Binding of a minibinder to an ankyrin repeat domain-containing protein

The surface covered by the binder on this ankyrin repeat domain-containing protein was built from short helices and the loops between them. It presented aromatic and aliphatic side chains interspersed with polar and acidic ones. The structures described here were modelled, and every effect on binding reflects a computed assessment of the interface rather than a measurement.

The target sequence was: MALLLGCQTNYQSTENTKNQEAEEESNMKEQYFQAAEQGDVAKLKEVIEAGIDINVTDDEGRTAAMIATYANKPEAVKLLIEKGINIDLRDNMQNNPFLYAGAEGYLEILKLTIEAGADPSLLNRYGGTALIPAAEHGHIDVIKELVENTEVDVNHINNLGWTALLEPIILSDGGEKQQDTIQILIQHGADVNIPDNDGVTPLAHAKTKRFTEIVEILQRAGAE

The starting binder, 63 residues long, was: MTDEERKKEAEELYKELKKVDLPKFRLPDGMTLEKSLEKIKTFLEKGNYLGAYVIAKRAYDNI

Backbone model:
Amino acid sequence: MALLLGCQTNYQSTENTKNQEAEEESNMKEQYFQAAEQGDVAKLKEVIEAGIDINVTDDEGRTAAMIATYANKPEAVKLLIEKGINIDLRDNMQNNPFLYAGAEGYLEILKLTIEAGADPSLLNRYGGTALIPAAEHGHIDVIKELVENTEVDVNHINNLGWTALLEPIILSDGGEKQQDTIQILIQHGADVNIPDNDGVTPLAHAKTKRFTEIVEILQRAGAE
Amino acid sequence: MTDEERKKEAEELYKELKKVDLPKFRLPDGMTLEKSLEKIKTFLEKGNYLGAYVIAKRAYDNI
């Protein structure tokens, strides 16, 4: 009688302790992700020191570093790198902090990921390097960081047959940011004659869109 | 694909994308659903049917 009651009581006490620990772990995980999203470095330190798995992901496969990157919180990303987070982990969209910071123009986060050893040849789900969407959007400071301070292949071709030079011609209005982008890419070895998968050259695209300034830039660089 | 086919497909995908509410939607090219809708509309208005189609297809394939 006493041994059976003792076993059952001990089992019930152990089960309640496991339930309380599971609830506390779930609450700590939510605080961790919220602190990352808010850039709350002090809270991040506190939760990490309390023993959370630093690489834990949410339901969308995002680490705290990915969440902080989406929210553009460079101080949170910096702390997480210093605490040993795996900065290379990809979420369900195949993003990581390096790729997304390049695409969104988040220069400080981009620099942090490069310093942490990010591979500039990493490809997004469209088969492009970080340079291609940075070029599309005309993120001049990010473009310069990539072409001056990494070994990124300026002439890499994505799954649509598009280079960093070609994508802004197709996916922009040909404005001053895109004109400056094209000049910087040419200065760093962009081949002005790499066509898309239909054989249409950058010059042909620029002429069709009547991007007069881009036509002149390409022609000066030897585009045909 | 012809430009007429690209235009038609982009218009159809735009209508479907307008029905979607995904506030955490983040594409590797830095696009949100709201930015994608805005760009598709602008590209259709300006006759950039290749651009409209590519943006619409990228967004639609990931909802």

The binder had three helices. The loop after its first helix lay across target Met93, Tyr100 and Tyr126, while its second and third helices met target Leu160, Trp162, Ile170 and Leu171. Several of its basic side chains paired with acidic groups on the target. Each variant carried mutations in the binder and was compared with its parent, the best design up to that point.

In L27M/V54F, the residues replaced were Leu27, a loop residue that grazed target Met93, Asn95, Tyr100 and Tyr126, and Val54, which rested against target Leu160 and Trp162 from the third helix. Predicted affinity was lower, and the variant could not be placed reliably on the target. Phenylalanine may have been too bulky for the valine site, although either mutation could have been responsible.

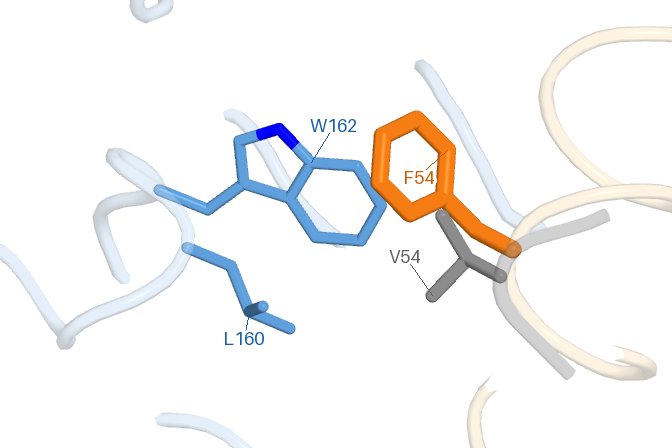
V54F beside target Leu160 and Trp162, with the old side chain in gray, the new one in orange and target residues in blue. Only one of the repeated predictions is pictured each time, with dashes for its possible hydrogen bonds; a bond that most other predictions lack is treated as absent in the text.

D29Y replaced a loop aspartate that lay against target Tyr126, sat near the like charge of Glu136 and hydrogen-bonded through its backbone to His137. Computed binding went down sharply, leaving no dependable pose. Any relief of charge repulsion was apparently outweighed, perhaps because the loop in this parent could not accommodate a ring.

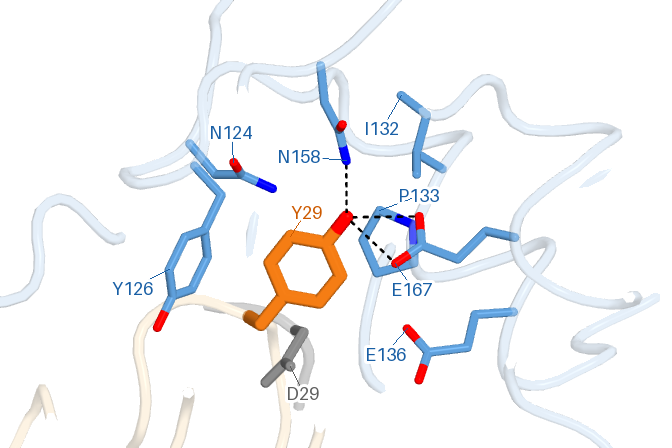
D29Y among target residues including Tyr126, Pro133, Glu136 and Glu167.

L27H/K39L changed the lightly engaged Leu27 together with Lys39 of the second helix, which formed a salt bridge with target Glu136 and a hydrogen bond to the backbone of target Leu171. The variant was a poorer predicted binder, and its placement was uncertain. Leucine could supply neither polar interaction of the lysine, but its effect was not separated from that of the histidine.

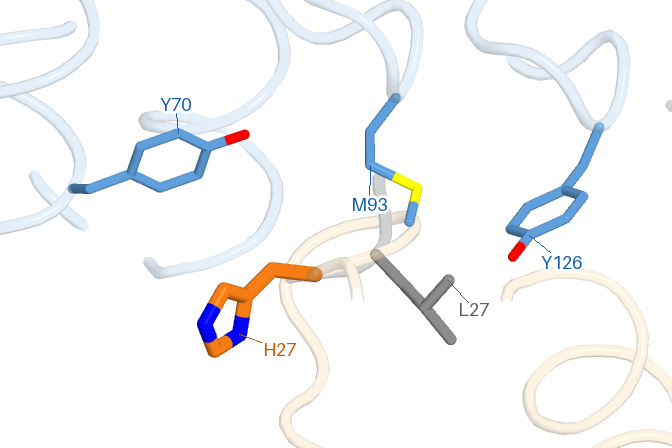
L27H, with the variant superimposed on the parent's pose, near target Tyr70, Met93 and Tyr126.

F43W enlarged a second-helix ring that leaned on target Leu171. The mutation was predicted to weaken binding greatly. No trustworthy complex emerged, so a poor fit of the larger indole against the leucine remained a conjecture.

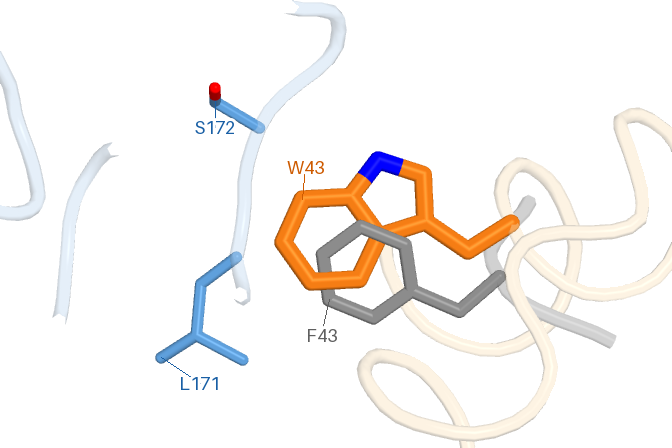
F43W next to target Leu171 and Ser172.

R6Y replaced the first-helix arginine that formed a salt bridge with target Asp198. Predicted affinity was much lower, and the binder's position was unresolved. A neutral tyrosine could not preserve the ion pair, which may have helped to anchor the starting design.

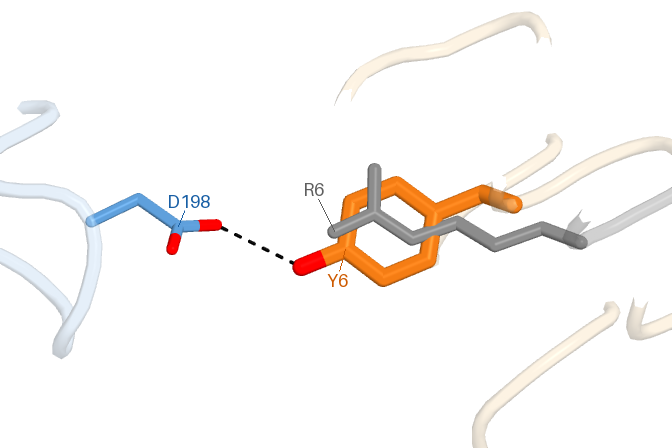
R6Y with target Asp198.

In the loop, R26V shortened a side chain that lay along target Tyr70 and Tyr100. This was predicted to impair binding severely. The new contacts could not be assigned, but valine probably lacked the reach with which arginine had met the two rings.

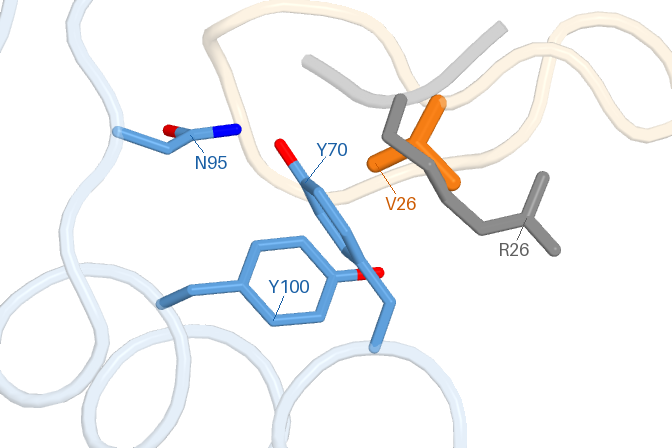
R26V, overlaid on the parent's pose, with target Tyr70, Asn95 and Tyr100.

K35E reversed the charge of a second-helix lysine paired with target Glu104. Computed binding went down, and no pose was well supported. In this parent the mutation plausibly turned an attraction into a repulsion between carboxylates.

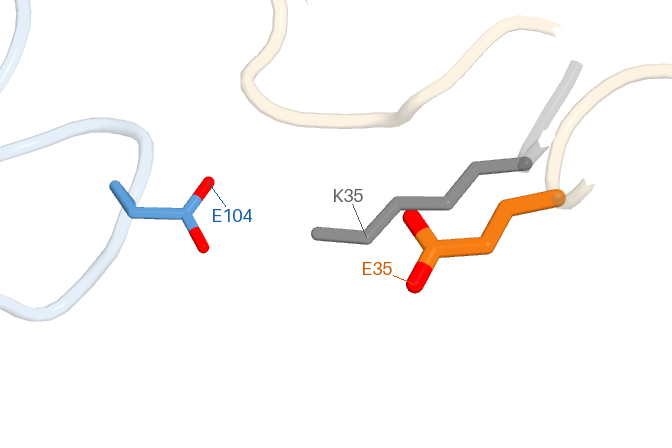
K35E with target Glu104.

L27D/M31D put aspartates in place of two hydrophobic loop residues: Leu27, with its glancing contacts around target Tyr126, and Met31, which brushed target His137. Predicted affinity was much higher, and the variant became the parent. Asp27 packed against and hydrogen-bonded to target Tyr126, whereas Asp31 only skimmed His137. The backbone of binder Gly30 gained a hydrogen bond to target Tyr100, and binder Asp29 reached target Pro133 while approaching the like charge of Glu167. Binder Pro28 left target Arg125, and binder Lys39 lost its bond to the Leu171 backbone. Exchanging loose hydrophobic contacts for a directional bond may have seated the loop better, though neither mutation was tested alone.

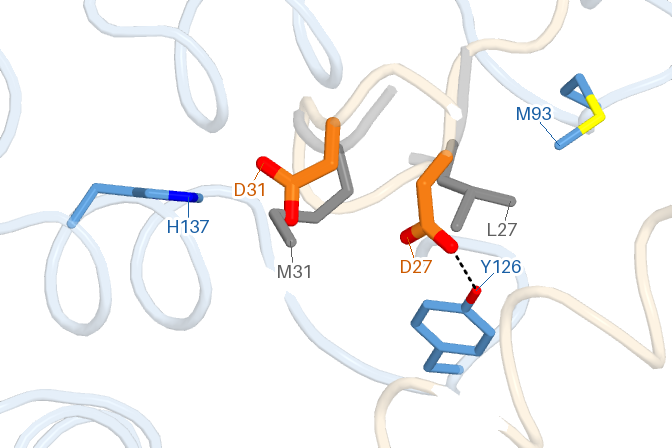
L27D/M31D with target Met93, Tyr126 and His137.

On this parent, D29Y replaced an aspartate that touched target Tyr126 and Pro133 and lay near both Glu136 and Glu167. Computed binding went up, and the mutation was carried forward with the two aspartates. Tyr29 packed against target Tyr126, Pro133 and Glu136. Binder Arg26 traded target Tyr70 for a salt bridge with Glu104, while binder Pro28 met target Met93 and made a backbone hydrogen bond to Asn95. Binder Phe25 lost its contact with Met93, and binder Lys24 its backbone bond to target Arg62. A neutral ring probably suited this acidic neighborhood better than a carboxylate. Because the same mutation had harmed the starting design, its benefit appeared to depend on the altered loop.

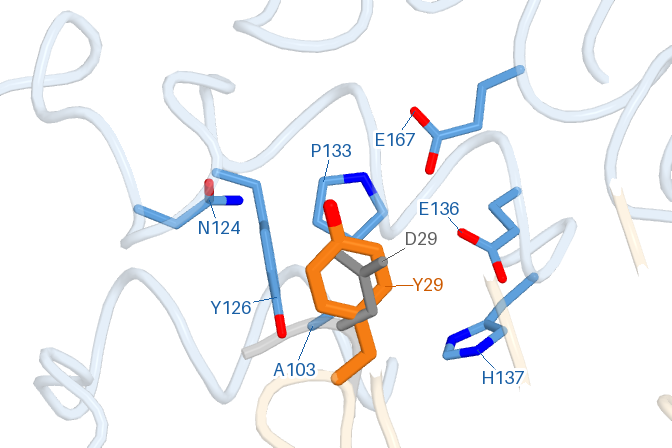
D29Y surrounded by target residues including Tyr126, Pro133, Glu136, His137 and Glu167.

K35E was then made in the triple mutant, where Lys35 had no persistent partner on the target. Predicted affinity was essentially unchanged, and the parent was retained. Glu35 found no partner either, and the salt bridge from binder Lys39 to target Glu136 disappeared without evident cost. The charge at position 35 seemed to matter only when it engaged target Glu104.

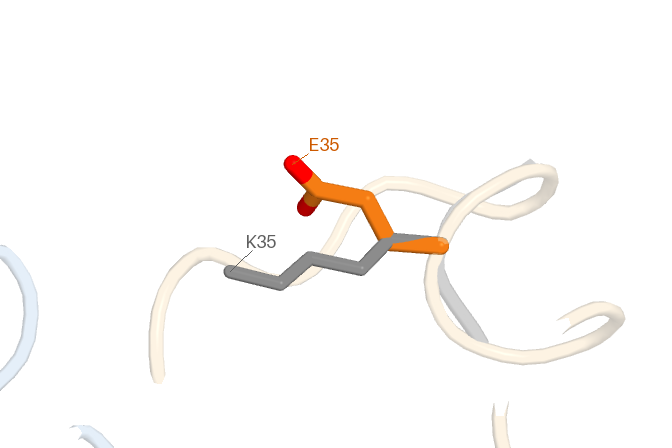
K35E, with no target residue close enough to be drawn.

L50I/R58M altered the third helix, where Leu50 packed against target Trp162 and Ile170, and Arg58 lay against target Tyr126 and paired with Glu136. The variant was a far poorer predicted binder. Ile50 kept the same neighbors, while Met58 touched Tyr126 and bonded to it through the backbone but had no salt bridge. The pose shifted: binder Arg26 lost target Glu104, binder Pro28 lost Met93 and Asn95, and binder Lys24 and Phe25 met the target instead. Removal of a positive charge from an acidic region was a likely cause, although isoleucine's different branching could have contributed.

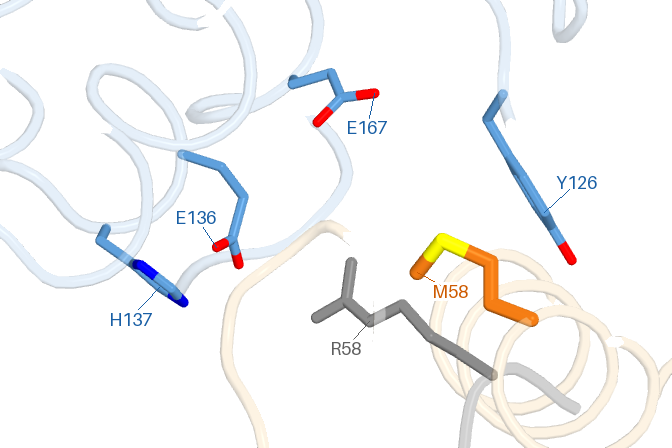
R58M with target Tyr126, Glu136, His137 and Glu167.

K46R exchanged one basic residue for another at a second-helix position with no lasting target contact. Computed binding stayed about level, and the mutation was not kept. Arginine just reached target Asp173, presumably too marginally to form a useful ion pair.

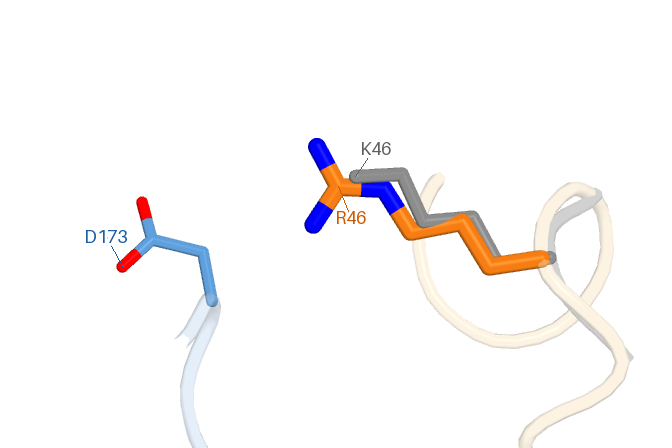
K46R near target Asp173.

F43L removed the ring that, in this parent, covered target Leu171 and Ser172. It was predicted to weaken binding markedly. Leu43 scarcely reached Leu171, and the binder loop also rearranged. Its Arg26 moved from target Glu104 to Tyr70, its Pro28 left Met93 and Asn95 for Asn124, and its Phe25 returned to Met93. Together with the tryptophan result in the starting design, this suggested a site matched to the size and shape of phenylalanine.

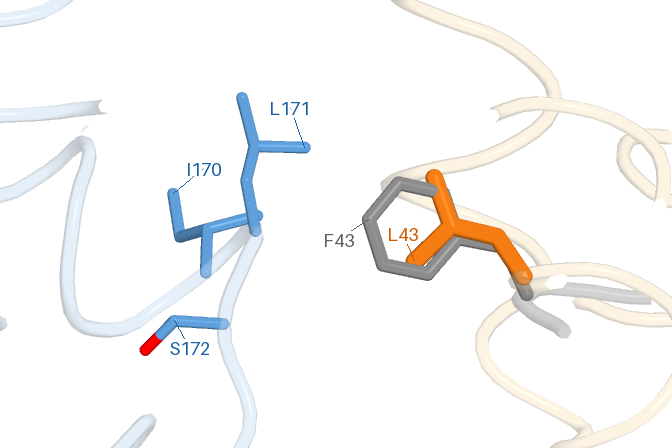
F43L beside target Ile170, Leu171 and Ser172.

Y29H substituted a smaller, more polar ring for the loop tyrosine lying against target Tyr126, Pro133 and Glu136. Computed binding went down steeply. His29 retained Pro133 and hydrogen-bonded to Glu136 but no longer packed against Tyr126. Binder Arg26 and Pro28 gave up target Glu104, Met93 and Asn95, and the earlier contacts of binder residues 24 to 26 reappeared. The broader packing of tyrosine seemed to hold the loop in a way that the new hydrogen bond could not.

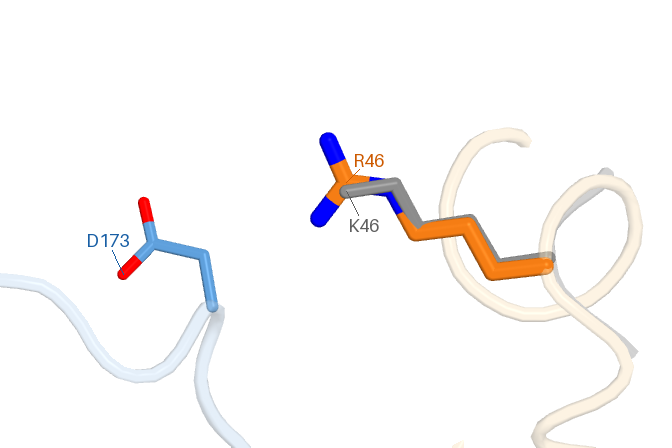
Y29H among target residues including Tyr126, Pro133 and Glu136.

L13I changed the branching of a first-helix residue that had no regular contact with the target. Predicted affinity remained much the same. Isoleucine also stayed out of the interface and was apparently tolerated by the helix, but it was not adopted.

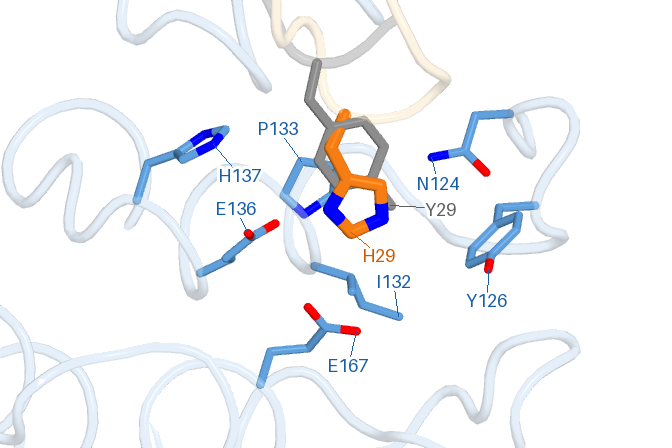
L13I, with no target residue within drawing range.

D21N neutralized a loop aspartate that lacked a stable target partner. The variant was a comparable predicted binder, so the parent stood. Asn21 was equally unengaged, suggesting that this charge lay too far from the acidic surface to matter.

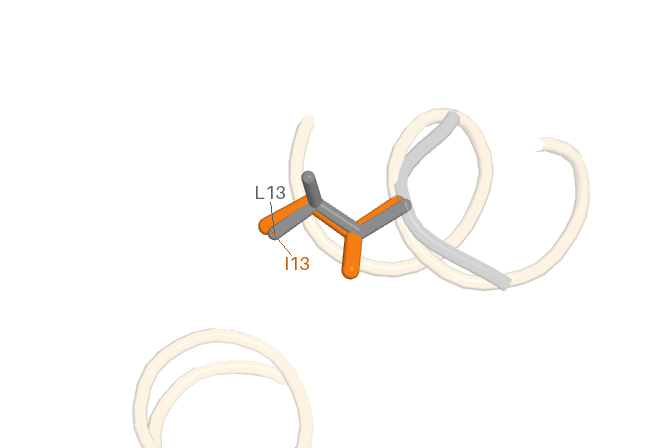
D21N, with no target residue near enough to appear.

K24D/K46R replaced a lysine in the loop and another in the second helix, neither consistently in touch with the target. The pair had no appreciable effect on computed binding and was set aside. Asp24 made no sustained contact and Arg46 only grazed target Asp173, so both positions appeared peripheral in this pose.

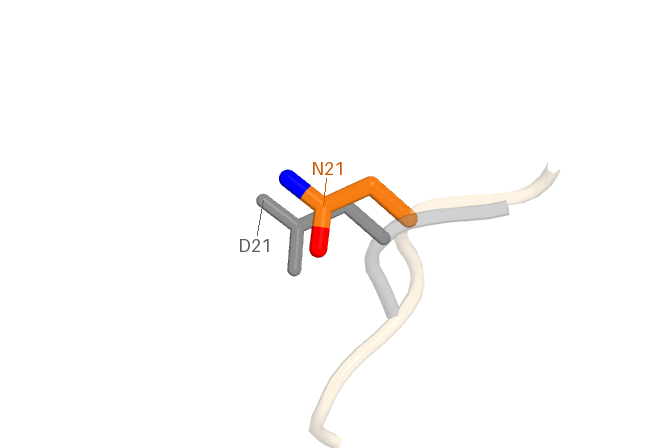
The K46R mutation of K24D/K46R, with target Asp173.

L13I/K46R combined two conservative mutations at helical positions that had no steady hold on the target. It was predicted neither to improve nor to impair binding. Ile13 remained outside the interface and Arg46 brushed target Asp173, consistent with the neutral behavior of each mutation alone.

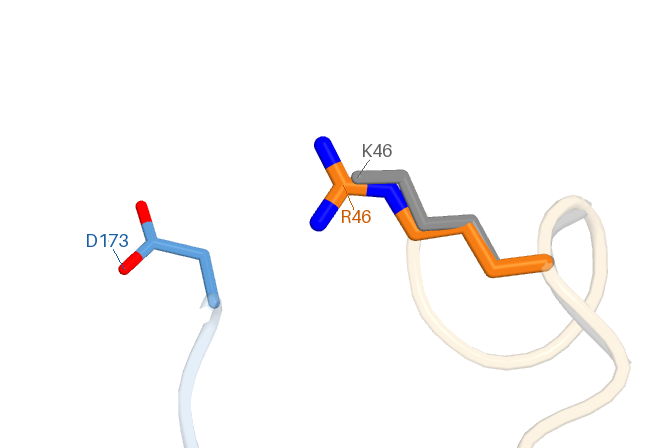
The K46R mutation of L13I/K46R, with target Asp173.

The best design overall was L27D/D29Y/M31D, which had a confidently modelled interface and much higher predicted affinity than the starting binder. Its sequence was: MTDEERKKEAEELYKELKKVDLPKFRDPYGDTLEKSLEKIKTFLEKGNYLGAYVIAKRAYDNI

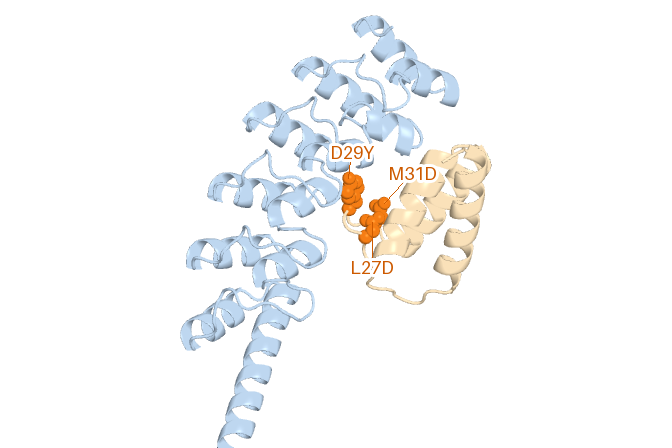
The whole final complex, with the target in pale blue, the binder in pale orange and the side chains of L27D/D29Y/M31D as orange spheres.

Against this target, the predictions favored a binder loop fitted closely around target Tyr126. Aspartates at binder positions 27 and 31 were favored as a pair, and Asp31 hydrogen-bonded to target His137 in the final model. With that pair present, position 29 was better served by tyrosine than by aspartate or histidine. In this arrangement binder Arg26 paired with target Glu104, and binder Pro28 lay against target Met93, Arg125 and Tyr126.

On the helices, the predictions favored phenylalanine at binder position 43, over target Leu171, and retention of binder Leu50 and Arg58, which supplied packing at target Trp162 and a positive charge beside Glu136. Binder Val54 and Ile55 completed the aliphatic face, although neither was tested alone. The mutations tried at positions 13, 21, 24 and 46 offered nothing, and reversing the charge at 35 was costly only while that residue had a partner. The changes to avoid were resizing Phe43, shortening Arg26, introducing Tyr29 without the flanking aspartates and, in the starting pose, removing the ion pairs of binder Arg6 or Lys35.